Designing a minibinder against ketosteroid isomerase

The target is bacterial ketosteroid isomerase.

Target sequence: MDLSNKAILEKANEAVTQGDNEGFLSYCTDDTEWTFVGDRVLQGKQAVREYMATAYVEPPKFRVENLMADGEFVIAIGEISMKDENGKMIDYTYCDVWRFRDGKMAELKAFVIVK

Starting binder sequence: SFDGLSDEERERLMEAVREFIEAIKARIRELKRRGEENGGEMTPEDRKANKDAKELLIEATRLLAELMDQ

This is the structural model for those sequences.
Amino acid sequence: MDLSNKAILEKANEAVTQGDNEGFLSYCTDDTEWTFVGDRVLQGKQAVREYMATAYVEPPKFRVENLMADGEFVIAIGEISMKDENGKMIDYTYCDVWRFRDGKMAELKAFVIVK
Amino acid sequence: SFDGLSDEERERLMEAVREFIEAIKARIRELKRRGEENGGEMTPEDRKANKDAKELLIEATRLLAELMDQ
């Protein structure tokens, strides 16, 4: 049974919130590109893996307030709580625009702002 | 384009993006206020945060416009 793109994102987020970064990455294309608007671009699954290994001091905690799917796109808006490099919990409001290709996450445009 | 969303889904997403934009604006106002309290000069960290927030505001506004245009 084929999962919807929305359901795939939900499973990927469940994996990463449990500390399973490789589980999240299994839902990404090899050439996945993550753009953190105003910050940086990560090109390819290996770059994302390296980012996750350093930026996720502890698994991020998502509270998804809105989740919409349209064609190849899934948009998630809500809150993320993450521990920074100094051990401080930081709360963010976020908007993730995902583009899927063949049931895998091919592109992310992430809008993230400190609350 | 997000033409496949129902009218209700589109309106809900637009409302959420507007709220997100307001959060960005609030952050920019706070950074400006902190600079004024600090003798009219932002710290290097706050200057970077302010620049990043302004860029984010531009891109979030583009997202909202795309949703409105269908």

Every structure here, and every verdict on whether a change helps, harms or maintains binding, is computed rather than measured.

1. What does Leu13Gln do in the binder's first helix? The starting design, our first baseline, cannot be placed reliably on the target, so Leu13 has no known partners. Result: The change is predicted to impair binding. Placement remains uncertain, though a polar amide may serve less well here than a hydrophobic side chain.

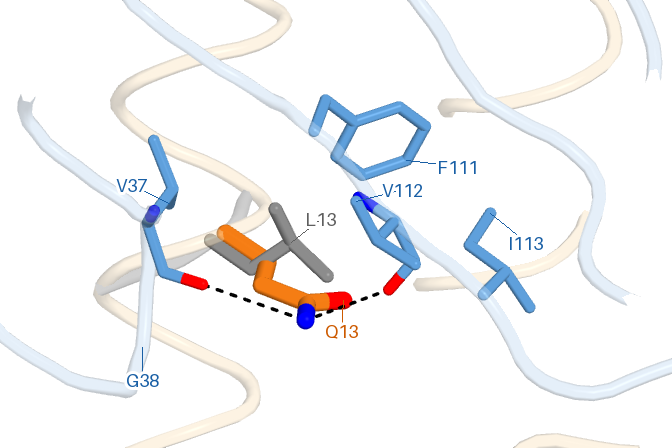
Leu13Gln near target Val37 and Phe111, with the old binder laid onto the new pose, the old side chain gray, the new one orange and target residues blue. Only one of the repeated predictions is pictured each time, with dashes for its possible hydrogen bonds; only those that persist from model to model count as bonds in the text.

2. How does Leu56Asp + Glu59Arg + Ala60Leu fare in the second helix, where the old contacts are equally unknown? Result: The predicted effect is negative. With no dependable model of the complex, we cannot assign the loss to any one change.

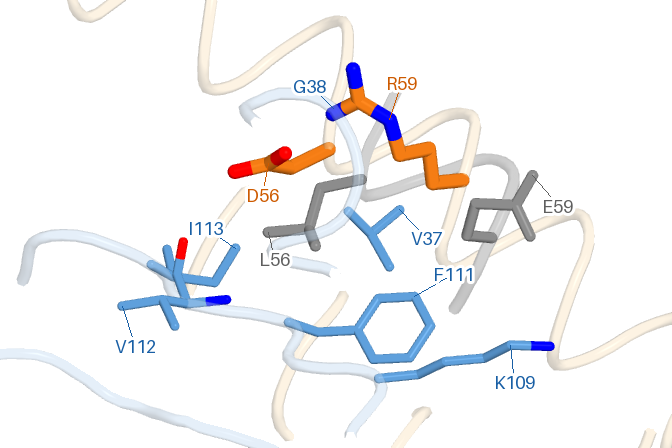
Leu56Asp and Glu59Arg with target Val37, Gly38, Lys109 and Phe111.

3. What if Asp52Asn removes a charge from the second helix, at another position without established contacts? Result: This is predicted to improve binding, and the candidate becomes the baseline. The binder now takes a well-defined position, with Asn52 resting against target Gly38 and hydrogen bonding to its backbone. An amide can donate a hydrogen bond where a carboxylate cannot, which may help settle this particular design.

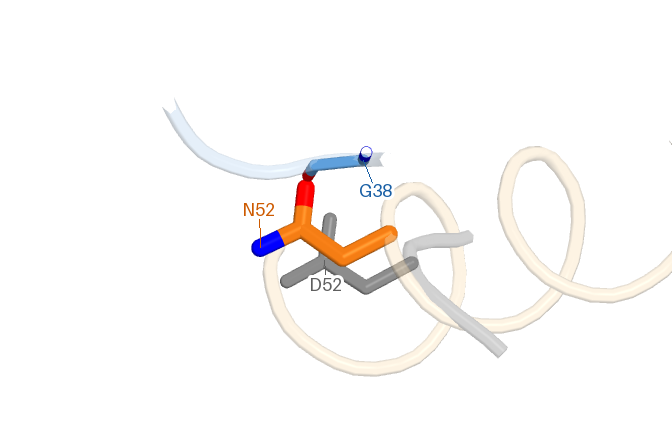
Asp52Asn beside target Gly38.

4. Can the first helix take Leu13Val + Ala16Asp? In the baseline, Leu13 lies against target Met68, Ile75 and Ile77, and Ala16 also meets Ile77. Result: The pair is predicted to diminish binding sharply, and the binder loses its defined position. A shorter side chain and a new charge could each suit these hydrophobic strand residues poorly.

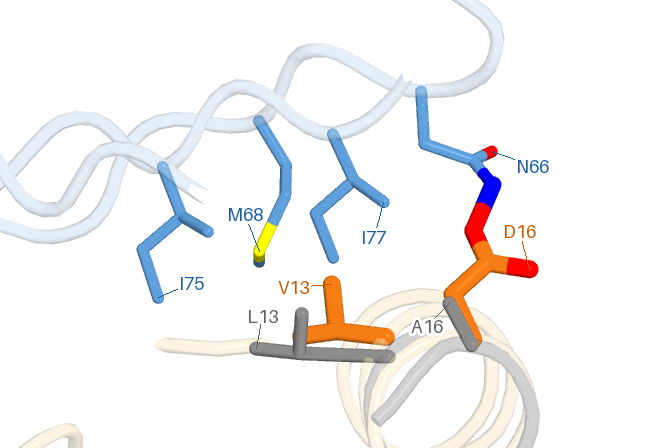
Leu13Val + Ala16Asp with target Asn66, Met68, Ile75 and Ile77.

5. What about Asp3Ser in the binder's opening loop, where Asp3 sits near the like charge of target Asp70? Result: Predicted binding is essentially unchanged, so the baseline stays. Ser3 hydrogen bonds to Asp70 through its backbone, but removing the repulsion apparently counts for little in this setting.

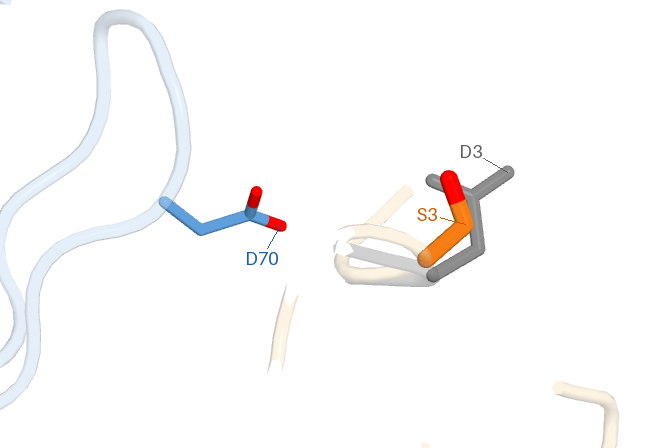
Asp3Ser beside target Asp70.

6. Arg12, on the first helix, leans on target Met68, so what follows from Arg12Tyr? Result: The change is predicted to impair binding, and no reliable arrangement emerges. A rigid ring may be a poor substitute for arginine's long, flexible, charged side chain.

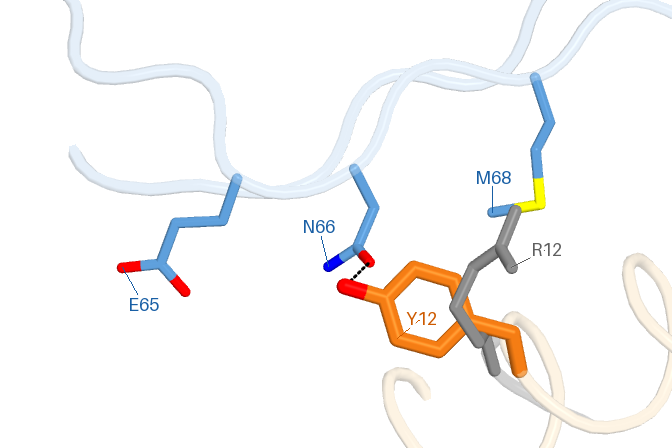
Arg12Tyr with target Glu65, Asn66 and Met68.

7. What should we expect of Leu5Asn + Phe20Ser + Arg27Tyr? Loop residue Leu5 touches target Asp70. On the first helix, Phe20 covers target Thr93, Tyr94, Phe111, Val112 and Ile113, while Arg27 lies along Ile113 and Val114. Result: The predicted effect is strongly negative, and the new contacts cannot be read with confidence. Shrinking Phe20 to serine plausibly removes much nonpolar packing, but the other changes may share the blame.

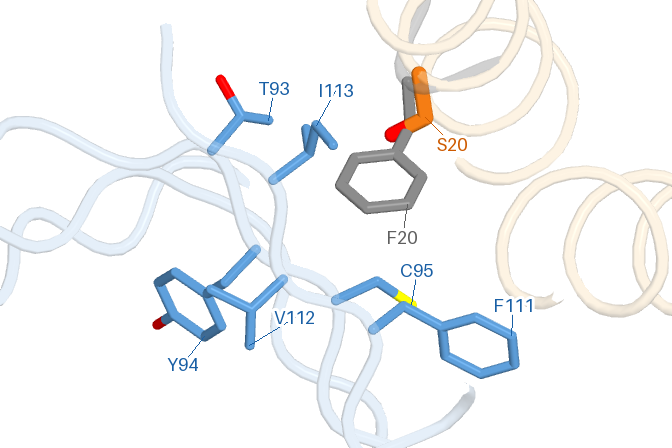
Phe20Ser laid onto the earlier design's pose, with target Thr93, Tyr94, Phe111 and Ile113.

8. And Arg27Asn + Glu55Asp + Leu56Asp? Arg27 meets target Ile113 and Val114. On the second helix, Glu55 touches target Gly38, and Leu56 nestles among target Val37, Phe111 and Ile113. Result: This candidate is predicted to diminish binding, and its placement is uncertain. A carboxylate in the hydrophobic surroundings of position 56 is a likely cost, though it is not tested alone.

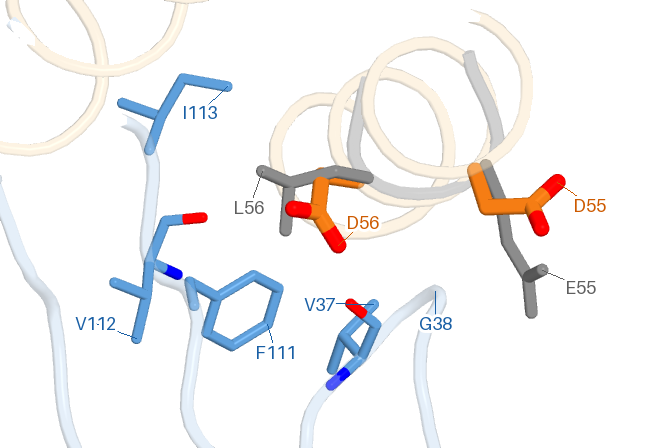
Leu56Asp and Glu55Asp laid onto the earlier design's pose, with target Val37, Gly38, Phe111 and Ile113.

9. Does Gly4Lys matter, given that this loop glycine hydrogen bonds through its backbone to target Asp70? Result: The predicted effect is neutral, and the baseline stands. Lys4 keeps the bond, presumably because it needs no particular side chain. Binder Phe2 gains packing against Asp70 and Leu5 a backbone hydrogen bond to it, without evident benefit.

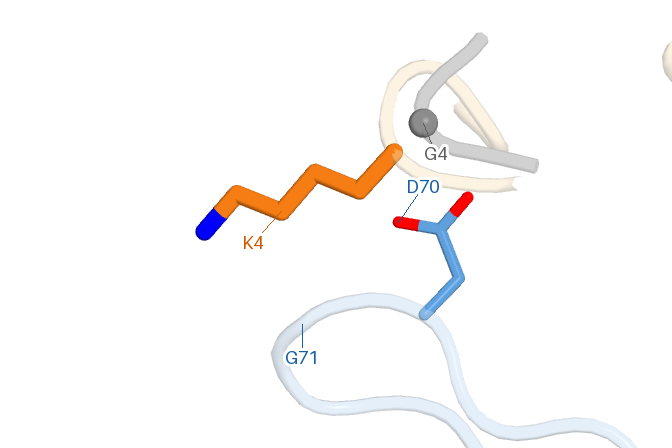
Gly4Lys with target Asp70 and Gly71.

10. What happens with Gly4Lys + Phe20Leu + Leu63Phe? Gly4 bonds to target Asp70, and Phe20 spans target Thr93, Tyr94 and Phe111 through Ile113. Leu63, on the second helix, only grazes target Cys95 and Phe111. Result: Together they are predicted to boost binding, and all three enter the baseline. Lys4 keeps the backbone bond and also rests on Asp70, Leu20 confines itself to Thr93 and Phe111, and Phe63 presses against target Val97 and Phe111. The ring may fill space that Leu63 leaves open, but this candidate alone cannot divide the credit.

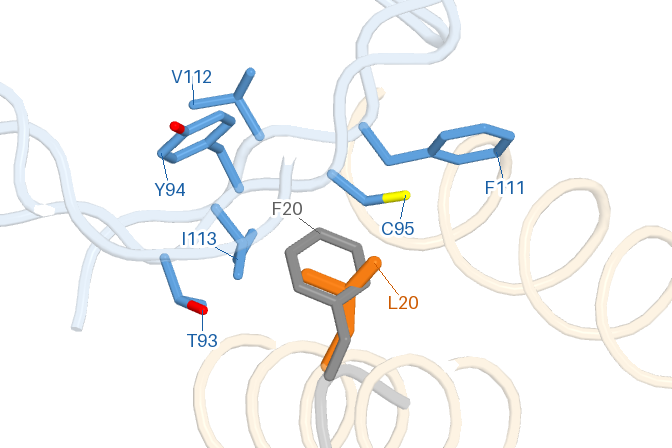
Phe20Leu with target Thr93, Tyr94, Cys95, Phe111 and Ile113.

11. What if Leu20Phe alone restores the ring where Leu20 touches target Thr93 and Phe111? Result: The reversal is predicted to impair binding, so leucine itself contributes here. Phe20 keeps both partners and adds target Tyr94 and Ile113, yet wider contact is no guarantee of better fit. Perhaps the ring crowds a region where binder Phe63 now also meets Phe111.

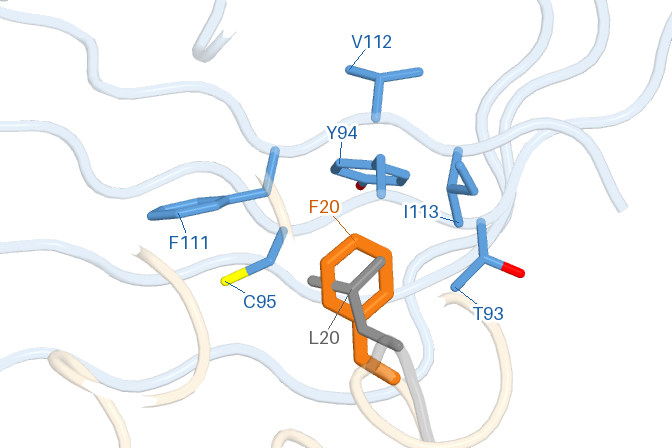
Leu20Phe with target Thr93, Tyr94, Phe111 and Ile113.

12. How do the helices respond to Ile24Tyr + Ala60Phe? Ile24, on the first, contacts target Ile113, and Ala60, on the second, contacts target Phe111. Result: The pair is predicted to impair binding severely, leaving no trustworthy model of the complex. One or both rings are probably too bulky to let the helices lie close to the target's strands.

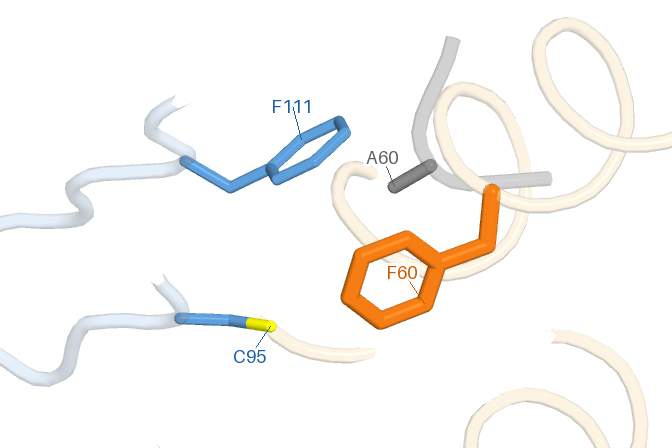
Ala60Phe with target Cys95 and Phe111.

13. Where does Ser1Asn + Asn52Asp lead? Ser1, at the binder's tip, just brushes target Asp70, and Asn52 now rests on target Gly38 without its earlier hydrogen bond. Result: Predicted binding holds about level, and the baseline is kept. Asn1 still brushes Asp70, and Asp52 stays against Gly38 despite the like charge of target Asp39 nearby. The amide may matter less once the hydrophobic contacts fit better, although Asn1 could mask a cost.

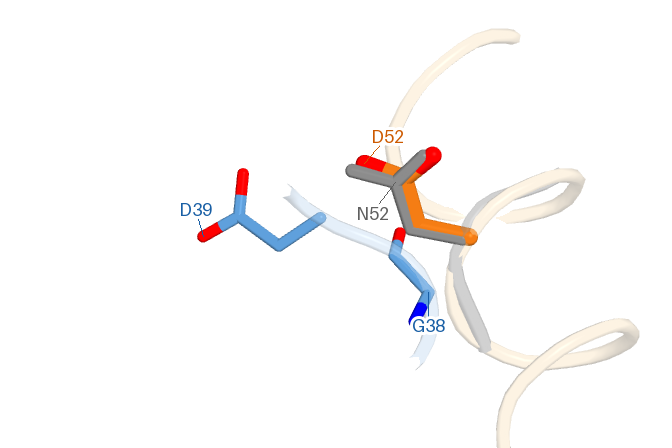
Asn52Asp with target Gly38 and Asp39.

14. What comes of Glu9Met + Arg12Gln on the first helix? Glu9 touches target Met68, and Arg12 here hydrogen bonds to target Asn66. Result: The predicted effect is negative, and the binder shifts. Met9 reaches target Met68, Ala69, Asp70 and Ile75, while Gln12 meets Met68 without bonding to Asn66. Binder Phe2 trades target Ile75 for Lys109, binder Leu5 gains target Phe73, and binder Ser6 bonds to Asp70 as Asp3 leaves it. The added contacts may not repay the disturbance to the original fit.

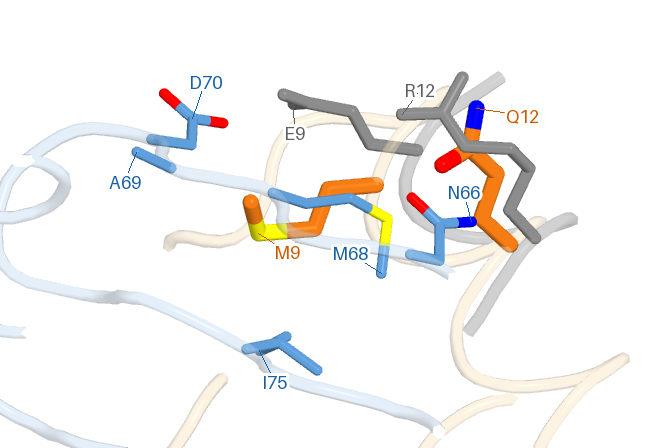
Glu9Met + Arg12Gln with target Asn66, Met68, Asp70 and Ile75, the old binder laid onto the new pose.

15. How does Leu56Arg fare, given that the leucine sits among target Val37, Phe111 and Ile113? Result: It is predicted to diminish binding. Arg56 lies against target Val37 and Gly38 and hydrogen bonds to their backbones, but abandons Phe111 and Ile113. Binder Leu20 also loses target Thr93, and binder Arg27 loses Ile113. The new bonds seem insufficient to replace that packing.

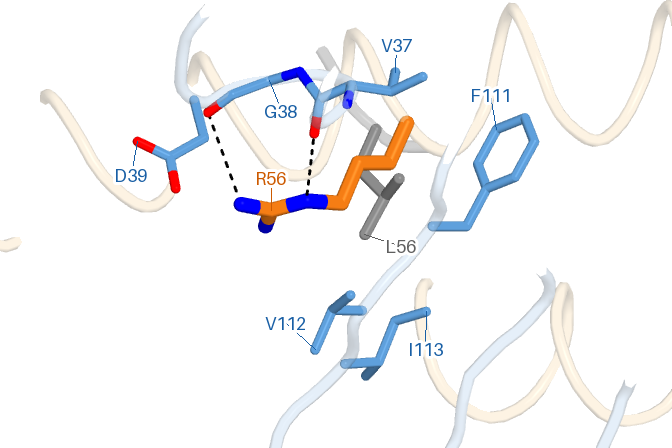
Leu56Arg with target Val37, Gly38, Phe111 and Ile113.

16. What does Phe2His + Asp3Arg do to the opening loop? Phe2 lies on target Asp70, Phe73 and Ile75, and the backbone of Asp3 bonds to Asp70 despite their matching charges. Result: These changes are predicted to impair binding. His2 moves to target Gly71, and Arg3 bonds backbone to backbone with Gly71 while nearing the positive target Lys6. Binder Lys4 loses its bond to Asp70. Lost hydrophobic contact and new repulsion could both contribute.

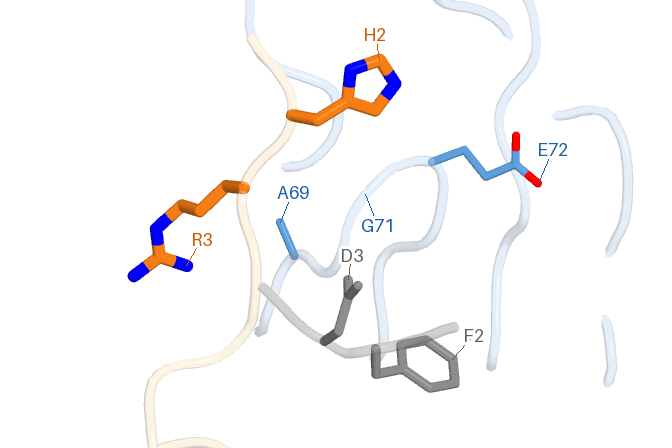
Phe2His + Asp3Arg with target Ala69, Gly71 and Glu72, the old binder laid onto the new pose.

17. Would Leu56Tyr suit the leucine's partners, target Val37, Phe111 and Ile113? Result: The predicted effect is large and negative, and the binder can no longer be placed with confidence. Taken with the aspartate and arginine candidates, this suggests a site that needs a nonpolar side chain of moderate size.

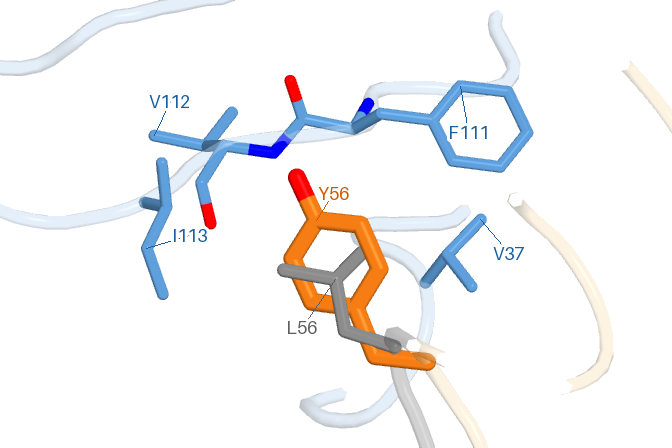
Leu56Tyr with target Val37, Phe111, Val112 and Ile113.

18. What about Asp3Ser + Lys4Gly? Both old loop residues bond through their backbones to target Asp70, with Asp3 bringing a like charge close and Lys4 resting against it. Result: The pair is predicted to boost binding greatly and is carried into the baseline. Ser3 only skims Asp70, while Gly4 keeps the backbone bond. Less repulsion and a more pliable loop may help. Yet the same Ser3 and Gly4 bring no predicted gain in candidate 5, before Leu20 and Phe63 are present, so the contacts do not fully explain the effect.

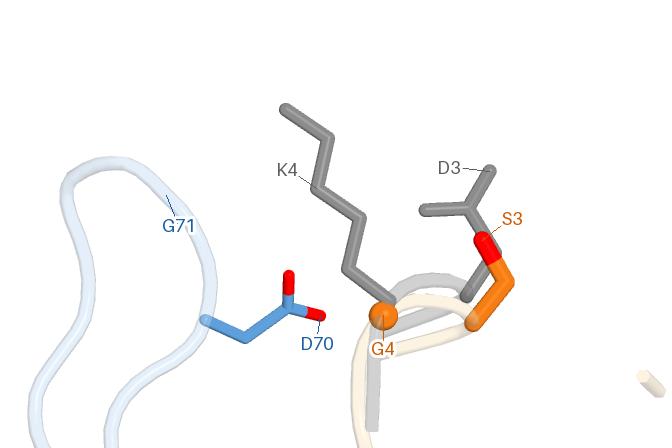
Asp3Ser + Lys4Gly with target Asp70 and Gly71.

19. What does the charge reversal Glu9Lys do, now that Glu9 makes only glancing contact with target Met68? Result: It is predicted to diminish binding steeply. Lys9 lies more fully against Met68, so the contacts offer no explanation. Glutamate may instead stabilize the start of the binder's first helix, where negative charge is generally favorable.

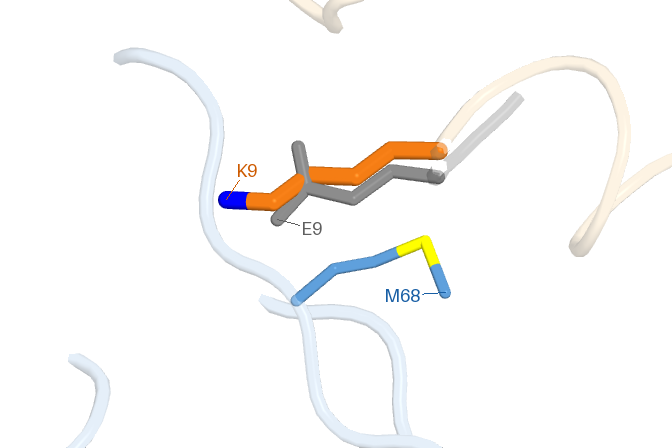
Glu9Lys beside target Met68.

Candidate 18 ranks best overall. It carries Asp3Ser + Phe20Leu + Asp52Asn + Leu63Phe and is predicted to bind far better than the starting design, with a confidently modelled interface.

Final binder sequence: SFSGLSDEERERLMEAVRELIEAIKARIRELKRRGEENGGEMTPEDRKANKNAKELLIEATRFLAELMDQ

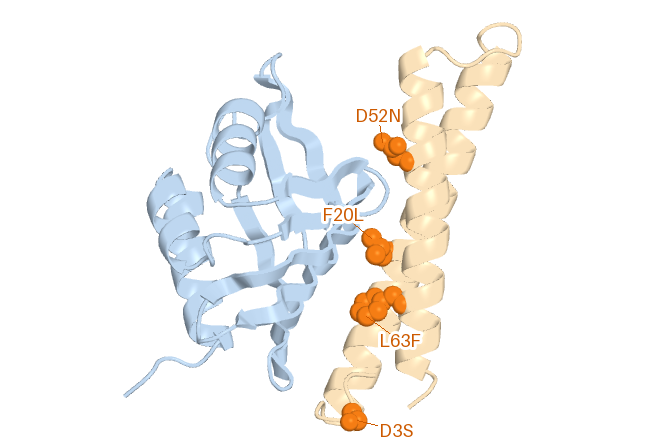
The whole final complex, with the target pale blue, the binder pale orange and side chains that differ from the start as orange spheres.

What, then, does this target want? The predictions favor a closely fitted hydrophobic face across its strands. On the first helix, Leu13 and the small Ala16 cover the target patch of Met68, Ile75 and Ile77, while Ile24 and Arg27 meet target Ile113. Around target Phe111 gather binder Leu20, Leu56, Ala60 and Phe63. Size appears to matter here: leucine is preferred to the rings tried at 20 and 56, while the ring at 63 and the alanine at 60 are supported only by combined changes.

At the edges, the predictions favor binder Phe2 against target Phe73 and Ile75, followed by Ser3 and Gly4, with a backbone bond to target Asp70. They also favor keeping binder Glu9 and Arg12 and, depending on context, a neutral Asn52 beside target Gly38. They argue against polar or charged side chains in the hydrophobic face, rings added together at 24 and 60, and hydrogen bonds gained at the expense of nonpolar packing.